Client: The target is the thiamin transporter membrane protein from Gammaproteobacteria: MKLYRALCLVAALLGSAVWTQTAQAAEDPALDSATASAVVEQTVNLNQATSAELQLLKGVGPKTAEAIIAWREQEGPFQDVEQLLAIKGIGEKTLQAIRDRLTL

The starting antibody Fv is: VH: EVQLVQSGAEVKKPGSSVKVSCKASGGILDNLVFSWVRQAPGQGLEWMGAIDAIRGIANYAQKFQGRVTITADESTSTAYMELSSLRSEDTAVYYCARLNLDYDLLDYWGQGTLVTVSS VL: NFMLTQPHSVSESPGKTVTISCTRSSGSIDLSSVQWYQQRPGSAPTTVIYEDNKRPSGVPDRFSGSIDSSSNSASLTISGLKTEDEADYYCQSLTSVPYGSVFGGGTKLTVL

Here is the predicted structure of the unmutated complex.
């Protein structure tokens, strides 16, 4: 991936006053650019994802990914993302960081 | 320093309801999940339910489903637990505690509220 | 839904070491964190161990926690026992109910 769709540019960039938007520039949005946009488009299904797919989530390493899989095999499919909080390695900060990428 | 302060002891008759309050004060908490735990005389701790006061979502132990209602007022950092259809077996100390979502830890506890159910 | 089973009581002399077990009935003890609480008569519980083996500030290092995967259990170990350690002790973990906790049945520690 690392691909995207749309923006802006078109026009602009730079700055430039224009930029429209000015302004905003900088930090703004635009750039964030590079990285932010690509990440937002990928989602991970908690009930179907493999360990490798789970590890694409920030804060989820191999042990945590294996714990998620073990949990769903033991307890049945996730019905609520807050159930992740019962698993070692996943606290509130991690859940907040990944919540928008999760599907059931 | 954060404190959970509960409402005072109550004496109730069978068949009635009780509502216990729990106010968090004395500091700022990064999340507001209130758990309710009771303890009958000479017995152990029993989880009843919890509420995320920010999202307004409550979950209950199956044993109490249908009899317990947990609510919260985020603006005052106060949670409430109401238990209906009281029986003598509901005589217990009722605790509120804050669930720290990062450590799975009940890190702050209220002083407990004794509810006595007798005829 | 699982249970945490603790011995009903344990006793030991001052200066000695005691271990309180907490056995999980189903599912792996390794997937969820185990907390330990101390409760003295007439008081609310207080934390002595969280996240299996961590101590809050103010809890002496003679309190320790451990996990034994082979027996599917957690343990609270108190060394150098003092009479002030006499209390009830509970283990706890979160369950599959969101925000849900389960407690062990509690262990009364007597220091003779």
């Amino acid at each position: 991936m690392k691909l995207y769709r749309a923006l802006c540019l078109v026009a602009a960039l730079l700055g430039s006053a224009v930029w429209t938007q000015t302004a905003q520039a900088a930090e703004d949005p635009a750039l964030d650019s590079a990285t932010a946009s690509a990440v937002v488009e990928q989602t991970v299904n908690l009930n179907q994802a493999t360990s490798a797919e789970l590890q694409l989530l920030k804060g989820v390493g191999p042990k945590t990914a294996e714990a998620i899989i073990a949990w769903r095999e033991q307890e049945g499919p996730f019905q609520d993302v807050e159930q992740l909080l019962a698993i070692k390695g996943i606290g509130e900060k991690t859940l907040q960081a990944i919540r928008d990428r999760l599907t059931l | 320093e954060v404190q959970l302060v509960q409402s005072g002891a109550e004496v109730k008759k069978p068949g009635s309801s009780v509502k216990v309050s729990c106010k968090a004060s004395g500091g700022i908490l990064d999340n507001l999940v209130f758990s309710w735990v009771r303890q009958a005389p000479g017995q152990g701790l029993e989880w009843m339910g919890a509420i995320d006061a920010i999202r307004g979502i409550a979950n209950y132990a199956q044993k109490f489903q249908g009899r317990v209602t947990i609510t919260a007022d985020e603006s005052t950092s106060t949670a409430y637990m109401e238990l209906s259809s009281l029986r003598s077996e509901d005589t217990a100390v009722y605790y509120c505690a804050r669930l720290n979502l990062d450590y799975d830890l009940l890190d702050y506890w209220g002083q407990g509220t004794l509810v006595t159910v007798s005829s | 839904n699982f249970m945490l089973t603790q011995p009903h009581s344990v006793s030991e002399s001052p200066g000695k070491t005691v271990t309180i077990s907490c056995t999980r009935s189903s599912g792996s003890i390794d997937l969820s964190s185990v907390q330990w609480y101390q409760q003295r008569p007439g008081s609310a519980p207080t934390t002595v161990i969280y996240e299996d083996n961590k101590r809050p500030s103010g809890v002496p290092d003679r309190f320790s926690g451990s996990i034994d995967s082979s027996s599917n259990s957690a343990s609270l170990t108190i060394s150098g026992l003092k009479t002030e350690d006499e209390a009830d002790y509970y283990c706890q973990s979160l369950t599959s109910v969101p925000y849900g906790s389960v407690f062990g049945g509690g262990t009364k520690l007597t220091v003779l």

Consultant: Every structure and every verdict on binding here comes from prediction, not measurement.

Client: Numbering each chain sequentially, with H: for heavy, L: for light and no prefix for the target, what does aspartate in place of H:Leu101 do?

Consultant: Predicted affinity decreases sharply. The leucine, in CDR-H3, rests against Leu85 and Glu92, whereas the mutant cannot be placed reliably on the target. A carboxylate probably suits neither the greasy neighbour nor the acidic one.

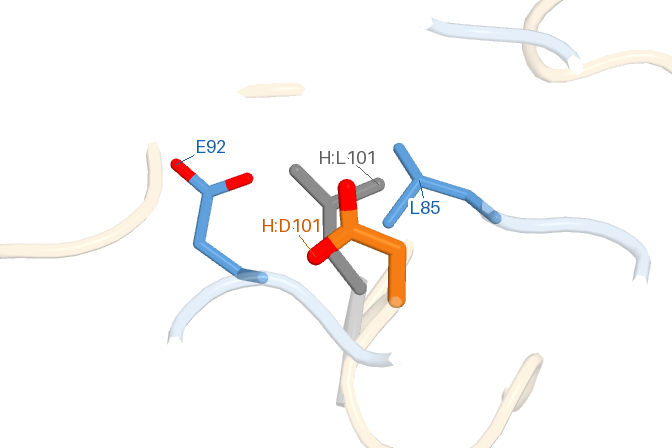
Aspartate (orange) in place of H:Leu101 (gray), overlaid on the earlier pose, with the target's Leu85 and Glu92 in blue. These views use one predicted model apiece and draw its polar contacts as dashes; the text goes by what most predictions agree on, which may be fewer bonds.

Client: And glutamate in place of H:Arg55?

Consultant: That is predicted to be very damaging. This CDR-H2 arginine forms a salt bridge with Glu82, despite lying near the positive Arg99. With glutamate, no dependable binding mode emerges, plausibly because attraction to Glu82 becomes repulsion.

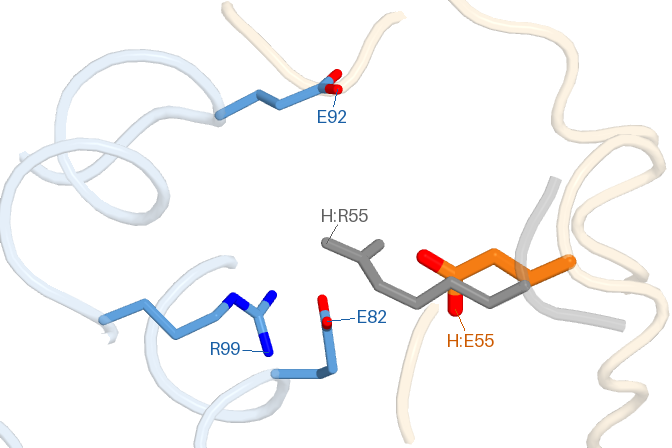
Glutamate in place of H:Arg55, with target residues Glu82, Glu92 and Arg99.

Client: What about glutamine in place of L:Ser33?

Consultant: The mutant underperforms in silico. The CDR-L1 serine only grazes Lys88. Glutamine presses against that lysine, but neighbouring L:Ser32 loses its hydrogen bond to the Ala86 backbone, so the longer side chain may disturb the loop's fit.

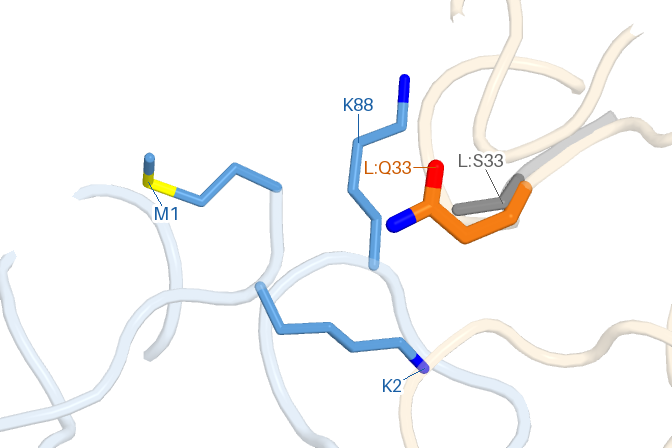
Glutamine in place of L:Ser33, with the target's Lys88.

Client: How does leucine in place of L:Ser96 fare?

Consultant: The modelled interaction gets much weaker. This CDR-L3 serine lies against Trp71 while its backbone hydrogen-bonds to Gln83. Leucine may be too bulky there, though the mutant's placement is too uncertain to tell.

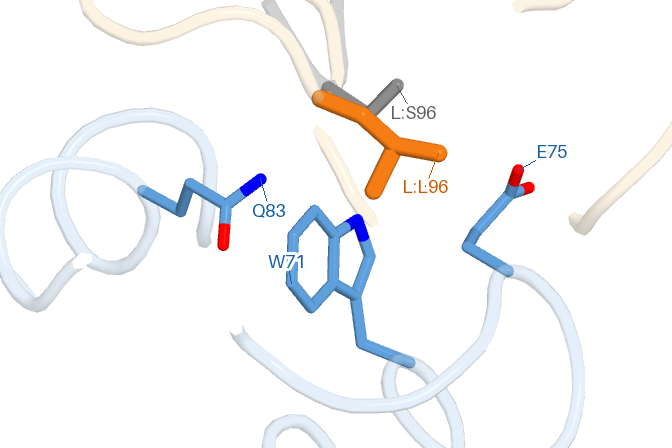
Leucine in place of L:Ser96, with target residues Trp71, Glu75 and Gln83.

Client: Suppose we have methionine in place of L:Leu94 and glycine in place of L:Ser96?

Consultant: Predicted binding is reduced. Methionine contacts Ala86 as leucine does, and glycine keeps the backbone bond to Gln83 but gives up Trp71. That loss or a floppier CDR-L3 could be responsible, but the two swaps cannot be separated.

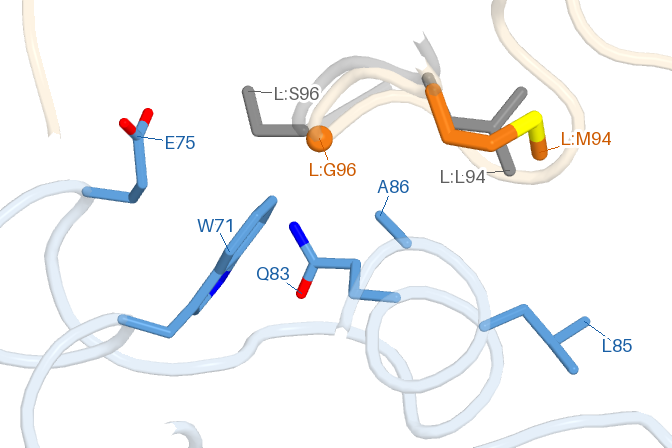
Methionine in place of L:Leu94 and glycine in place of L:Ser96, with target residues Trp71, Gln83 and Ala86.

Client: And proline in place of L:Ser32?

Consultant: It is predicted to be tolerated, with no clear gain. Proline cannot donate serine's hydrogen bond to the Ala86 backbone and merely brushes Ala86 and Lys88, so that bond seems dispensable. The starting design remains the baseline.

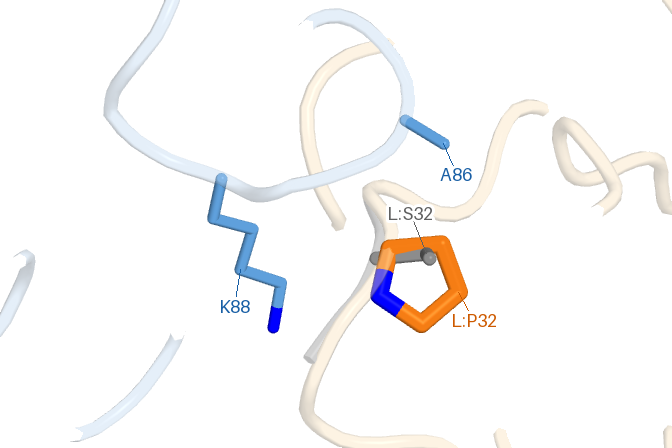
Proline in place of L:Ser32, with target residues Ala86 and Lys88.

Client: What happens with glutamate in place of H:Asp102?

Consultant: Predicted affinity increases, and this mutant becomes the baseline. Both acids hydrogen-bond from CDR-H3 to the backbone of Glu92 and Lys93, apparently at the start of a helix, where free amides welcome a carboxylate. Glutamate also nestles against Gly91 and Lys93, probably thanks to its extra methylene, and H:Asn31 gains contact with Glu92.

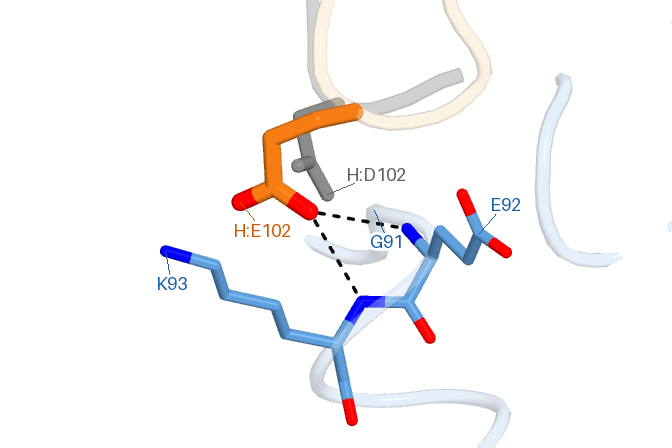
Glutamate in place of H:Asp102, with target residues Gly91, Glu92 and Lys93.

Client: What of aspartate in place of H:Glu102, together with tryptophan in place of L:Tyr99?

Consultant: Predicted binding is essentially unchanged, so the baseline stands. Aspartate keeps the Glu92 backbone bond, but loses Gly91 and Lys93 and sits near Glu92's negative charge. In CDR-L3, tryptophan touches and hydrogen-bonds to Glu82 just as tyrosine does. It may offset the reversion, though its contacts don't show how.

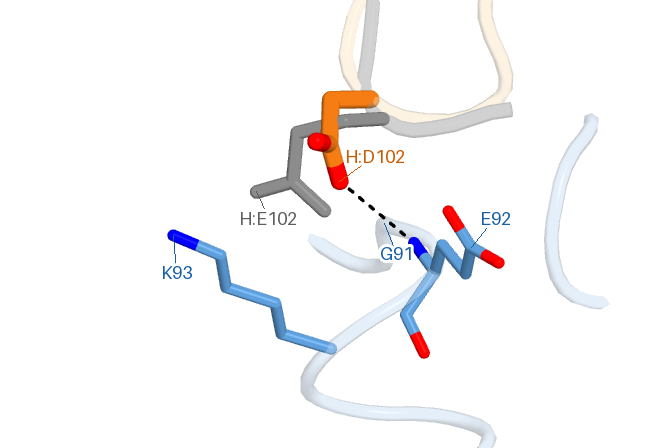
Aspartate in place of H:Glu102, with target residues Gly91, Glu92 and Lys93.

Client: How about tyrosine in place of L:Ser28 and glutamate in place of L:Ser32?

Consultant: The pair underperforms badly in silico. In the baseline, the L:Ser28 backbone bonds to Gln74 and L:Ser32 bonds to the Ala86 backbone; the mutant finds no convincing position. Either larger side chain might crowd CDR-L1 against the target.

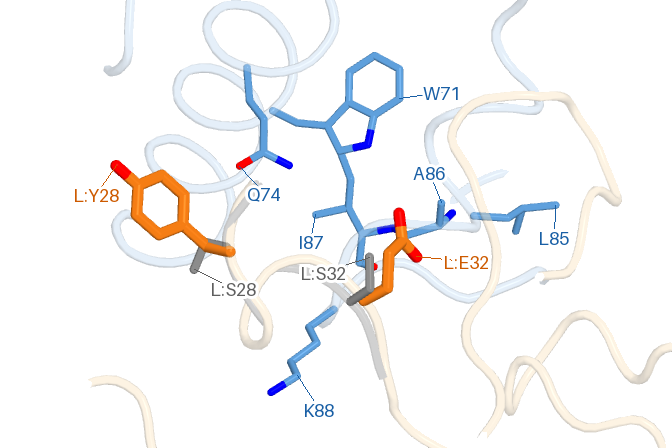
Tyrosine in place of L:Ser28 and glutamate in place of L:Ser32, overlaid on the earlier pose, with target residues Gln74 and Ala86.

Client: And aspartate in place of both H:Asn31 and L:Ser96?

Consultant: Predicted binding is greatly reduced. The CDR-H1 asparagine touches Glu92, and the serine meets Trp71 and Gln83, but the mutant yields no trustworthy complex. Added negative charge near Glu92 or Glu75 is a plausible cause, with neither swap singled out.

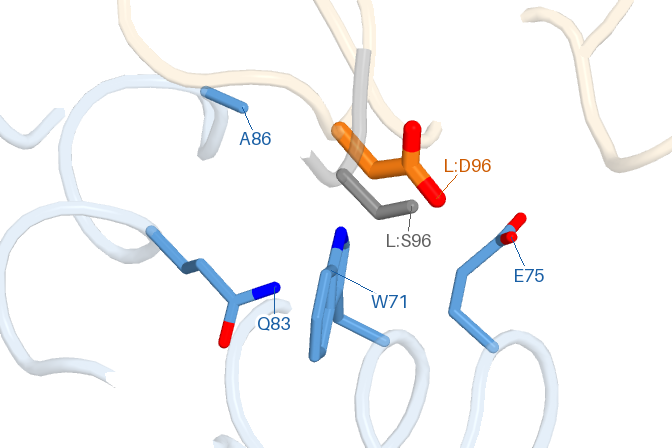
Aspartate in place of L:Ser96, with target residues Trp71, Glu75 and Gln83.

Client: What does glutamine in place of H:Asp104 do?

Consultant: The modelled interaction gets stronger, and the swap joins the baseline. This CDR-H3 aspartate hardly reaches Leu85 and Ala86, while glutamine hydrogen-bonds to the backbone of Leu85 and Ile87. The likely reason is that it is longer and can donate to carbonyls, as a carboxylate cannot. Elsewhere, L:Ser96 gains contact with Glu75, H:Asn31 leaves Glu92, and L:Ser32 loses its Ala86 bond.

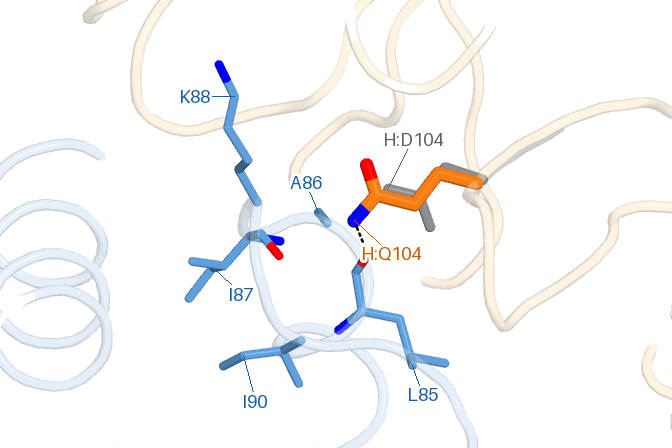
Glutamine in place of H:Asp104, with target residues Leu85, Ala86 and Ile87.

Client: And histidine in place of L:Pro98?

Consultant: Predicted affinity decreases steeply. Histidine keeps proline's contacts with Asp80 and Gln83 and adds Glu82, and hydrogen bonds to Ala86 and Glu75 appear elsewhere. However, the salt bridge from L:Arg24 to Glu75 goes, as do backbone bonds from H:Leu101 to Glu92 and L:Ser28 to Gln74. Proline's rigidity may hold CDR-L3 in a shape that suits the whole interface.

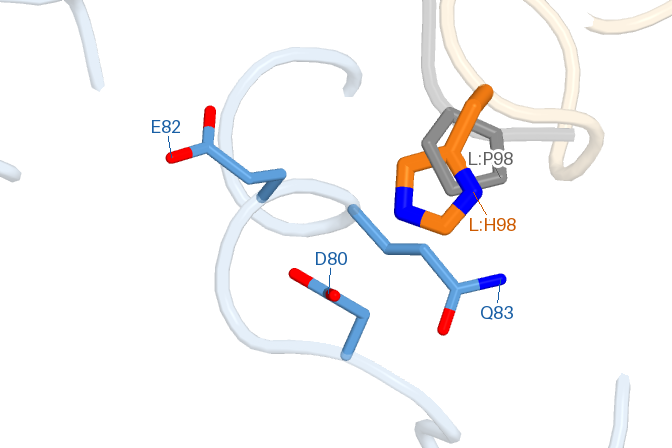
Histidine in place of L:Pro98, with target residues Asp80, Glu82 and Gln83.

Client: What about asparagine in place of H:Asp52, with isoleucine in place of L:Val97?

Consultant: This mutant outperforms the baseline in silico, and both swaps carry forward. Neither original residue touches the target consistently, nor does isoleucine, and asparagine only skims Glu82. Meanwhile H:Arg55 settles against Arg99, and H:Gln104 and L:Ser32 bond to the Ala86 backbone, although H:Leu101 loses its backbone bond to Glu92. Removing a CDR-H2 charge near Glu82 may help, but neither swap can be credited alone.

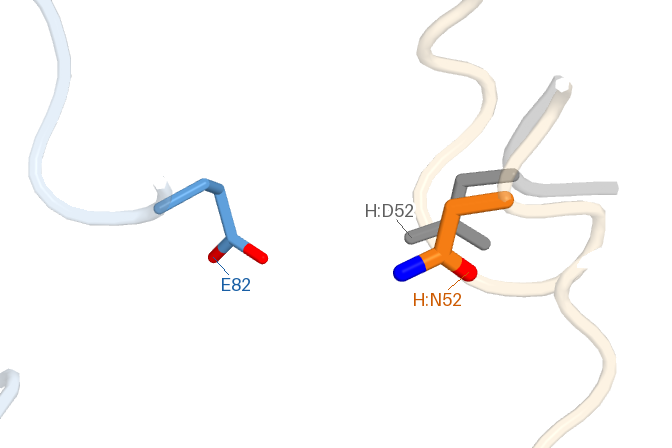
Asparagine in place of H:Asp52, with the target's Glu82.

Client: How does tyrosine in place of both L:Ser32 and L:Ser33 fare?

Consultant: Predicted binding is about the same, so the serines stay. L:Tyr32 trades the Ala86 backbone bond for hydrogen bonds to Trp71 and Glu75 and leans on Trp71 and Ala86, while L:Tyr33 meets Lys88 more fully. H:Ile57 reaches Glu82 and L:Leu31 reaches Gln74, but that leucine loses Ala67 and its backbone bond to Lys88. Gains and losses seem to cancel.

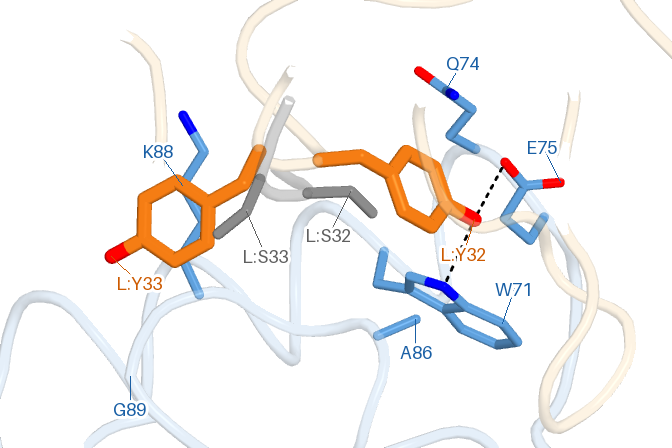
Tyrosine in place of L:Ser32 and L:Ser33, with target residues Trp71, Glu75, Ala86 and Lys88.

Client: And glutamate in place of H:Arg55, with tyrosine in place of L:Gly27?

Consultant: The combination is predicted to be severely damaging. The Glu82 salt bridge gives way to neighbouring negative charges, and the Arg99 contact disappears. In CDR-L1, tyrosine rests on Gln74, which glycine scarcely touches. H:Gln104 exchanges Ala86 for a bond to Ile90, H:Leu101 regains its Glu92 bond, and L:Asp30 loses its bond to Lys88. The charge reversal is the likelier cause, since it also does badly alone.

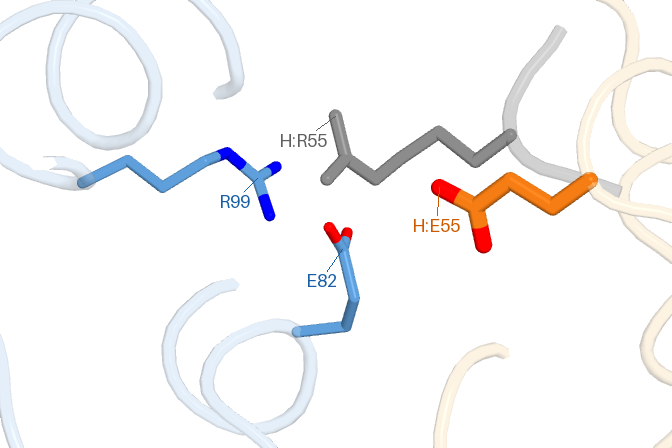
Glutamate in place of H:Arg55, with target residues Glu82 and Arg99.

Client: Which design comes out best overall?

Consultant: The one with glutamate in place of H:Asp102, glutamine in place of H:Asp104, asparagine in place of H:Asp52 and isoleucine in place of L:Val97. It far outperforms the start in silico, with a confidently modelled interface: VH: EVQLVQSGAEVKKPGSSVKVSCKASGGILDNLVFSWVRQAPGQGLEWMGAINAIRGIANYAQKFQGRVTITADESTSTAYMELSSLRSEDTAVYYCARLNLEYQLLDYWGQGTLVTVSS VL: NFMLTQPHSVSESPGKTVTISCTRSSGSIDLSSVQWYQQRPGSAPTTVIYEDNKRPSGVPDRFSGSIDSSSNSASLTISGLKTEDEADYYCQSLTSIPYGSVFGGGTKLTVL

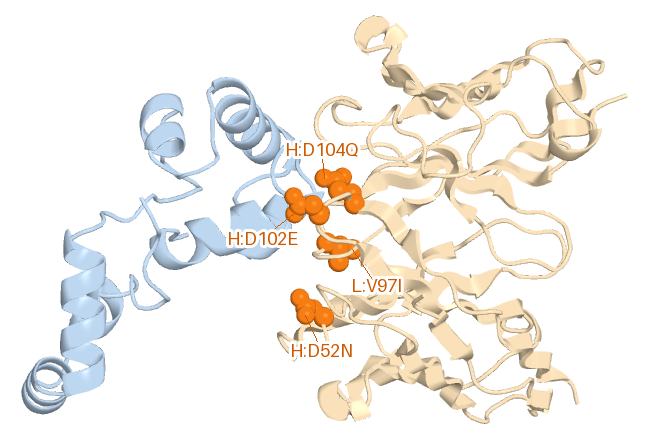
The final complex, with the target pale blue, the binder pale orange and the changed side chains as orange spheres.

Client: So what does this target want from a binder?

Consultant: The predictions favor a CDR-H3 that grips exposed backbone, using glutamate at H:102 for Glu92 and Lys93 and glutamine at H:104 for Leu85 through Ile87, alongside hydrophobic H:Leu101. Near Glu82 they favor positive H:Arg55 and possibly a neutral residue at H:52.

In the light chain, they favor small, uncharged L:Ser96 beside Trp71 and rigid L:Pro98. L:Leu31 covers Ala67, Ala70 and Trp71, while L:Arg24 and L:Asp52 form salt bridges with Glu75 and Lys88, though no mutant tests those positions. L:32 and L:99 allow some variety.

Avoid acids at H:55 and H:101, bulk at L:96, and extra contacts that come at the expense of existing ones.